# A nanobody against a Ralstonia nuclear transport factor 2 family protein

Target sequence, possibly one domain of the protein: MPKNNKVVPTAEYNAVIAVAQKYVDGLRSGSVEGVAEAFHKDAVMYGFTNGKLLGGSIRNLFDFVKQNGKAPDITTRLDVLAITPTTAVVRVDMEKDAIGADYNDYLTLIKIDGNWKVIAKVYHQFEG

Starting nanobody (VHH): EVQLVESGGGLVQAGGSLRLSCVASGIDFDDLGMAWYRQPPGNERDWVATIYGDSTRYADSVKGRFTVSRDNAKNTLYLQMNSLEPEDTATYYCWDIFNHIWGQGTLVTVSS

The two are predicted to dock like this:
Amino acid sequence: MPKNNKVVPTAEYNAVIAVAQKYVDGLRSGSVEGVAEAFHKDAVMYGFTNGKLLGGSIRNLFDFVKQNGKAPDITTRLDVLAITPTTAVVRVDMEKDAIGADYNDYLTLIKIDGNWKVIAKVYHQFEG
Amino acid sequence: EVQLVESGGGLVQAGGSLRLSCVASGIDFDDLGMAWYRQPPGNERDWVATIYGDSTRYADSVKGRFTVSRDNAKNTLYLQMNSLEPEDTATYYCWDIFNHIWGQGTLVTVSS
């Protein structure tokens, strides 16, 4: 008889959250190298900022961090919205980034060679 | 084929200086972010310094003693390490931020 096993153990949820937390910690410290550890090299990001679509390479995030520095007051909540053995979606509910803005980020992650990486960030910027 | 090769490590007395080099092949440094990390014996890799565009950043433990720089014509990243202390003993790695490529490392040993 086939076993009815839990497909995704708690450790995988924790690993996915840990990657999203690296992203947040990098934002807090203004660390391009810290943010980069969370993302796949070919990751993309898309969202609207002040009504204008910003999209393309994750380098846009790195440039933002370089330009704006630390976010010492950043407050976040991380929620795993979906997870399989190799894919995940994490929502980052974010307040007071480096420019004082609030966001919801949807991070899509993939597990490659045992390591979770963000491959896409799609975000919504709030007005206040 | 992107490769990073570190050199310049060795044994040095406390208070001494070393300059590490990281030579890149298969890429140009222009517009790239590069970082130095170190791994003390039996410990995890720690961030040391980053150069991204015209911006440099340093870990608090090395600020004022270490300087990161690069020579784009030679595709070489440098780490000038002054006033070395025994706790600086580690294997030093360069990191290509965009391509996620590590060098093989160069060992620095600082003795009392």
């Amino acid at each position: 008889m086939p076993k009815n096993n839990k497909v995704v153990p708690t450790a995988e949820y924790n690993a996915v959250i840990a990657v999203a937390q690296k992203y947040v910690d990098g934002l807090r410290s203004g660390s391009v190298e810290g943010v980069a550890e969370a993302f796949h090299k070919d990751a993309v990001m898309y969202g609207f900022t002040n009504g204008k679509l910003l999209g393309g390479s994750i380098r846009n995030l790195f440039d933002f961090v370089k330009q704006n520095g630390k976010a010492p007051d950043i407050t976040t909540r991380l929620d795993v919205l979906a997870i399989t053995p190799t894919t995940a979606v994490v929502r980052v509910d974010m307040e007071k980034d480096a420019i004082g803005a609030d966001y919801n980020d949807y991070l899509t992650l993939i597990k490659i060679d045992g390591n979770w990486k963000v491959i896409a960030k799609v975000y919504h910027q709030f007005e206040g | 084929e992107v490769q990073l090769v570190e050199s310049g490590g060795g044994l040095v007395q406390a208070g001494g200086s070393l300059r590490l080099s990281c030579v890149a092949s298969g890429i140009d440094f222009d517009d790239l972010g590069m970082a130095w990390y170190r791994q003390p014996p039996g410990n995890e890799r720690d961030w040391v310094a980053t150069i991204y565009g015209d911006s440099t950043r340093y870990a608090d433990s090395v600020k004022g003693r270490f300087t990161v720089s690069r020579d784009n014509a030679k595709n070489t990243l440098y780490l000038q390490m002054n006033s070395l202390e025994p706790e600086d003993t580690a294997t030093y790695y360069c990191w290509d931020i965009f391509n996620h490529i590590w060098g093989q490392g160069t060992l620095v040993t600082v003795s009392s």

The site is mostly helical, including target Val32, Glu33, Ala36, Glu37, Arg59, Phe62, Asp63 and Lys66, with a Phe39–Lys41 loop and Lys117 on a strand. The nanobody meets it mainly through its CDR2 and CDR3 loops and framework residues Tyr37 and Trp47.

All structures and binding outcomes here are computed, and none has been measured. Numbering runs sequentially along each chain rather than by an antibody scheme. Each candidate makes replacements in the best design so far, initially the starting nanobody, and is compared with it.

## CDR2 and CDR3 across the site

Problem: What does T50Q/H100N do?

Solution: Predicted binding is far weaker, with no reliable pose. In the starting design, Thr50 (CDR2) hydrogen-bonds to target Glu33, while His100 (CDR3) bonds to the backbone of target Phe39 and packs against His40. Either replacement could be responsible.

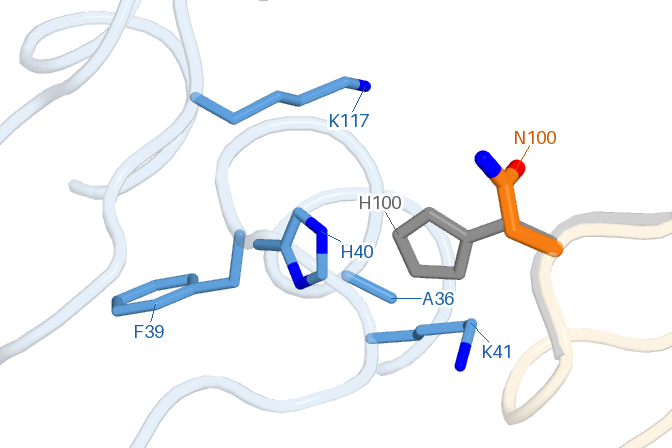
H100N laid onto the earlier pose by target Phe39, His40 and Lys41, with the old side chain gray, the new one orange and target residues blue. The close-ups each come from a single predicted structure, whose polar contacts are dashed; only those that persist from model to model count as bonds in the text.

Problem: How does Y52H fare in CDR2?

Solution: It ranks far worse. Tyr52 lies against target Val32, Phe62 and Lys66 and hydrogen-bonds to Asp63. Histidine yields no dependable complex, probably because its smaller ring cannot both cover that surface and reach the aspartate.

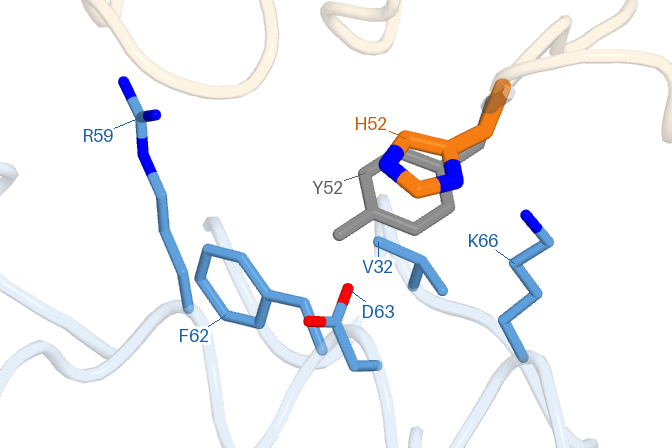
Y52H laid onto the earlier pose among target Val32, Phe62, Asp63 and Lys66.

Problem: What happens with F98Q in CDR3?

Solution: It is predicted to impair binding greatly, leaving the pose uncertain. Phe98 rests on target Arg59 and Phe62, a patch that likely prefers a nonpolar partner to an amide.

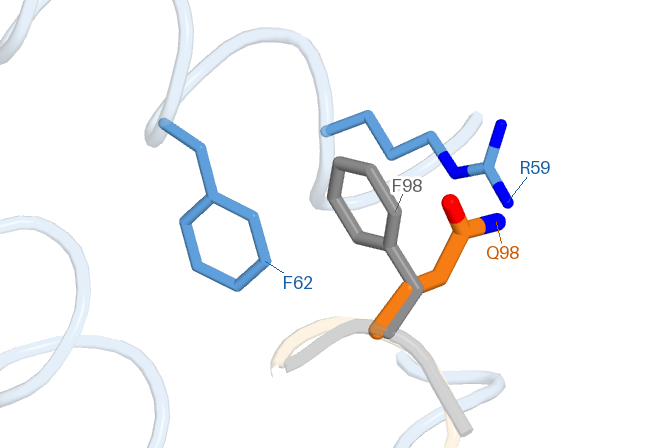
F98Q laid onto the earlier pose against target Arg59 and Phe62.

Problem: What is the effect of D54R in CDR2?

Solution: The candidate ranks much worse and has no convincing placement. Asp54 forms a salt bridge with target Lys66, so arginine presumably turns attraction into repulsion.

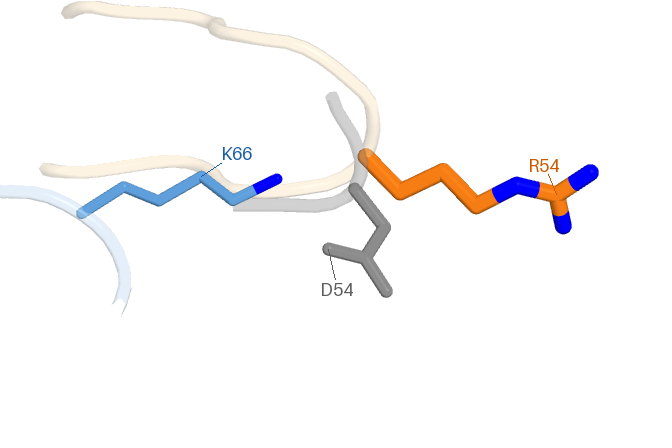
D54R with target Lys66.

## CDR3 beside the target's Phe39–Lys41 loop

Problem: How does N99I compare?

Solution: Predicted binding is much weaker, and docking becomes uncertain. Asn99 only grazes target Lys41, so its contacts do not explain the loss. A branched, nonpolar residue may alter the shape of CDR3.

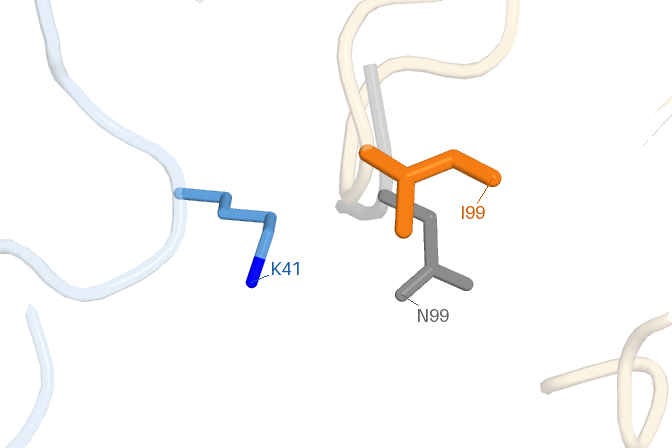
N99I near target Lys41.

Problem: And H100I, one position along?

Solution: It ranks far worse, without a trustworthy pose. Isoleucine's side chain cannot replace the hydrogen bond from His100 to the target's Phe39 backbone, which suggests that this spot needs a polar group.

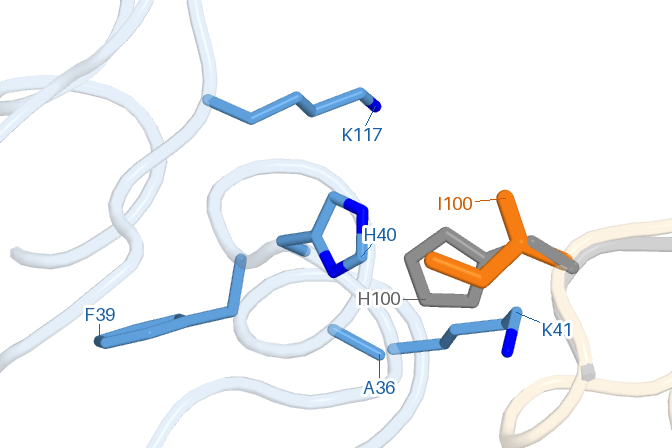
H100I laid onto the earlier pose by target Phe39, His40 and Lys41.

## The face around target Glu33 and Phe62

Problem: What comes of T50H/F98D?

Solution: The pair is predicted to impair binding severely, and no clear pose emerges. Histidine may crowd target Glu33 where Thr50 fits, and aspartate puts a charge where Phe98 covers target Phe62. Their effects cannot be separated.

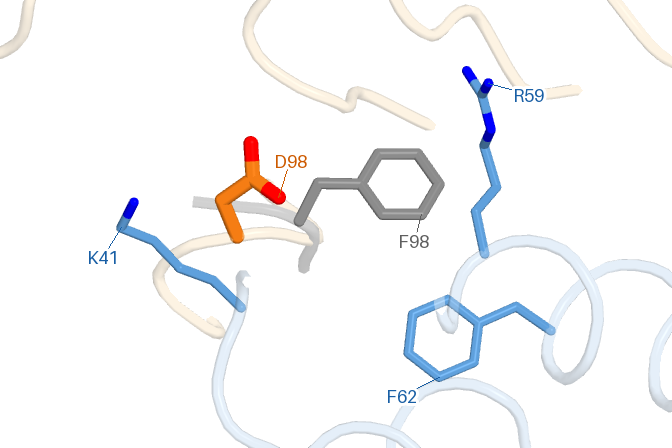
F98D with target Lys41, Arg59 and Phe62.

Problem: Where does L32P/Y52R rank?

Solution: It ranks far worse, with its placement unresolved. The binder's Leu32 only brushes target Arg59, but proline could distort CDR1. Arginine removes the Tyr52 ring and brings positive charge near target Lys66. Either could account for the drop.

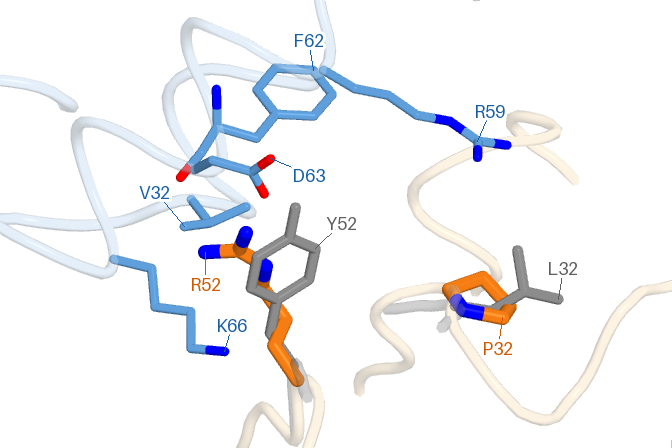
L32P/Y52R laid onto the earlier pose by target Val32, Arg59, Phe62, Asp63 and Lys66.

Problem: What does I97A do in CDR3?

Solution: Predicted binding is far weaker. Ile97 packs against target Glu33, whereas the alanine version finds no reliable fit. Shrinking to a methyl group probably leaves a gap.

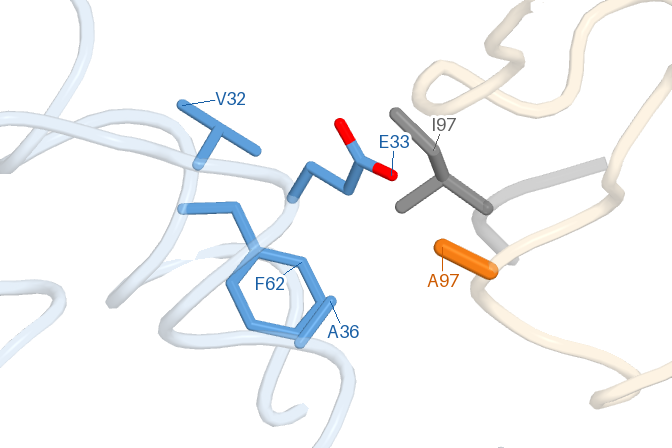
I97A among target Val32, Glu33, Ala36 and Phe62.

Problem: How does Y52Q turn out?

Solution: It ranks much worse and lacks a credible pose. Glutamine can form hydrogen bonds but has no ring to lay on target Val32 and Phe62. Together with Y52H, this suggests that tyrosine's size and aromatic face both matter.

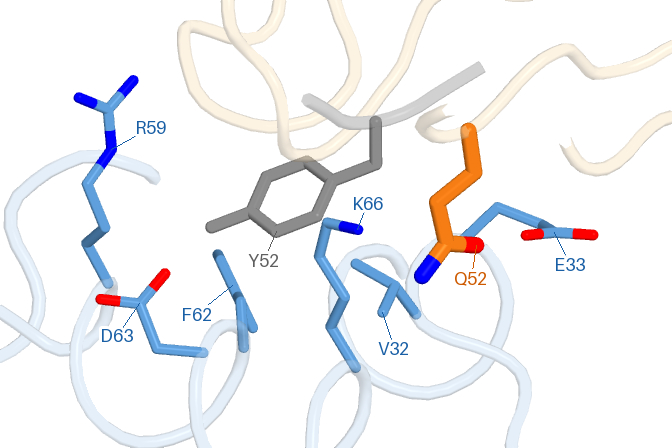
Y52Q near target Val32, Phe62, Asp63 and Lys66.

Problem: What follows from R57N in CDR2?

Solution: It is predicted to impair binding sharply, and the complex is poorly defined. The binder's Arg57 packs on target Ser31 and forms a salt bridge with Glu33. Short, neutral asparagine likely lacks both the reach and the charge.

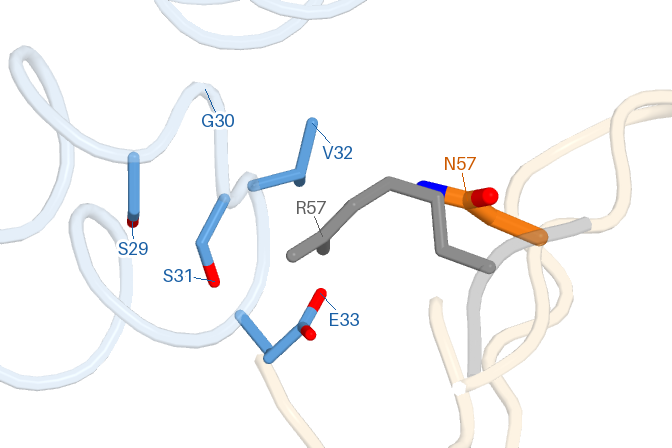
R57N beside target Ser31 and Glu33.

## The rim and centre of the site

Problem: What is the result of H100Q?

Solution: Predicted binding is stronger, and this becomes the best design so far. Gln100 keeps the hydrogen bond to the target's Phe39 backbone, adds bonds to the Ala36 backbone and Lys117, and packs on Lys41 instead of His40. Its flexible amide both donates and accepts hydrogen bonds, which plausibly suits this polar corner.

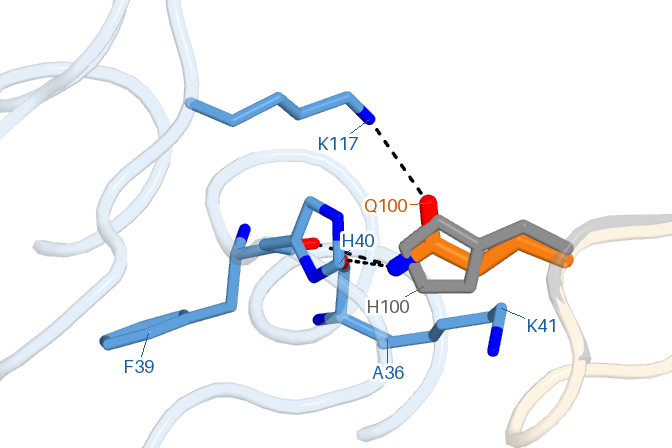
H100Q with target Ala36, Phe39, His40, Lys41 and Lys117.

Problem: What does S55A do in CDR2?

Solution: The ranking is about the same, so Ser55 stays. Both side chains lie against target Lys66, suggesting that the hydroxyl contributes little.

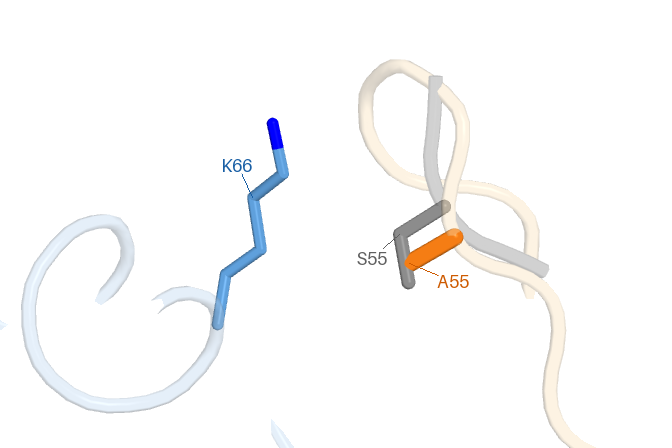
S55A against target Lys66.

Problem: How does T50S/I97T perform?

Solution: It ranks far worse, with no settled pose. Thr50 bonds to and packs on target Glu33, and Ile97 now touches target Val32, Glu33 and Phe62. Both replacements remove nonpolar bulk and may loosen this packing, though neither is tested alone.

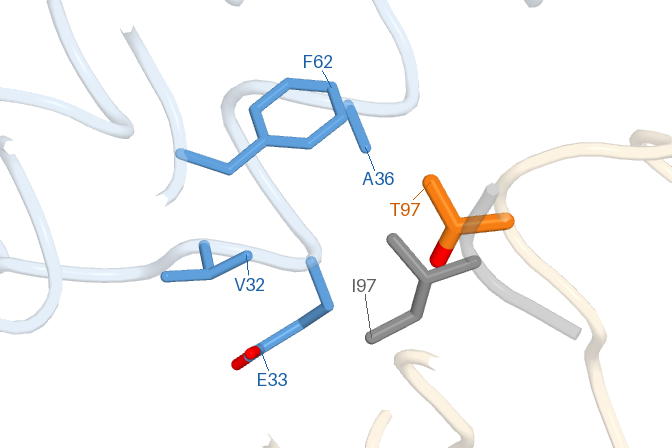
I97T laid onto the earlier pose among target Val32, Glu33, Ala36 and Phe62.

Problem: What about F98L/N99E?

Solution: The pair is predicted to improve binding and is carried forward alongside H100Q. In the preceding design Phe98 packs only on target Arg59, while Leu98 reaches Phe62 too. Glu99, like Asn99, just skims target Lys41. Closer nonpolar packing or a favorable nearby charge could help, but neither replacement can be credited alone.

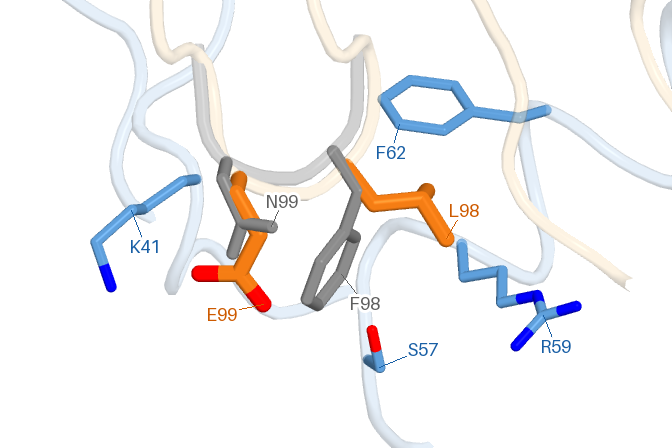
F98L/N99E with target Lys41, Arg59 and Phe62.

Problem: How does A35L/D54Q compare?

Solution: Predicted binding is far weaker, and the pose is unreliable. Ala35 in CDR1 scarcely meets target Glu33, and leucine may be too bulky there. Gln54 gives up the charge that pairs Asp54 with target Lys66. The blame could lie with either.

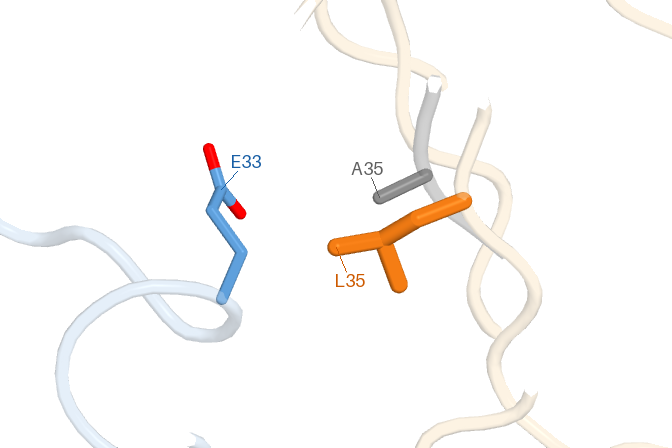
A35L near target Glu33.

Problem: What does T56I do in CDR2?

Solution: It ranks better and is kept. Neither threonine nor isoleucine makes lasting contact with the target, so contacts do not explain the gain. An indirect effect on CDR2 is possible.

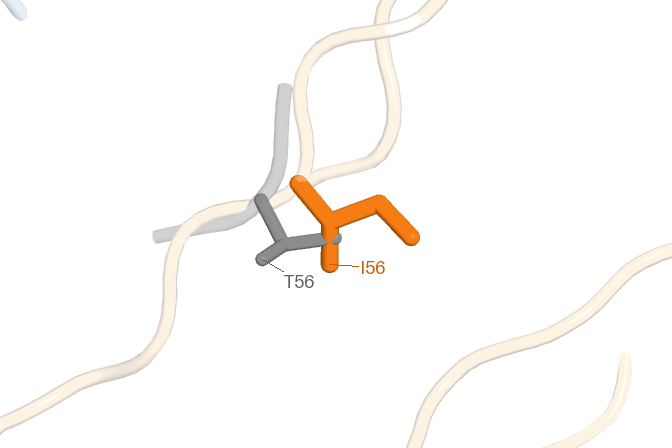
T56I, with no target residue close enough to be drawn.

## What this target wants from a binder

The best design overall carries T56I/F98L/N99E/H100Q. It ranks far better than the start, and its interface is predicted with confidence.

Final sequence: EVQLVESGGGLVQAGGSLRLSCVASGIDFDDLGMAWYRQPPGNERDWVATIYGDSIRYADSVKGRFTVSRDNAKNTLYLQMNSLEPEDTATYYCWDILEQIWGQGTLVTVSS

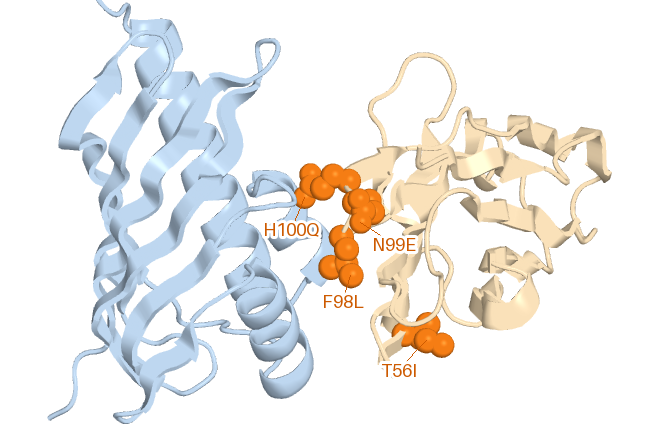
The whole final complex, with the target pale blue, the binder pale orange and side chains that differ from the start as orange spheres.

The predictions favor a nonpolar centre ringed by matched polar groups. Binder Tyr52 supplies a large ring over target Val32 and Phe62, with hydrogen bonds to Arg59 and Asp63. Ile97 and Leu98 add nonpolar bulk against target Phe62, and Trp95 covers target Glu33, Ala36 and Glu37.

Around this centre, target Glu33 takes hydrogen bonds from binder Trp47 and Thr50 and a salt bridge from Arg57, while target Glu37 bonds to binder Tyr37. Acidic Asp31 and Asp54 on the binder meet target Arg59 and Lys66, respectively. At position 100, glutamine is favored, reaching both the target backbone and Lys117. Position 55 accepts serine or alanine, and isoleucine is preferred at 56 for reasons that remain unclear.

The predictions argue against histidine or glutamine at 52, a positive charge at 54, a short neutral residue at 57, shrinking Ile97, a polar side chain at 98, and isoleucine at 99 or 100.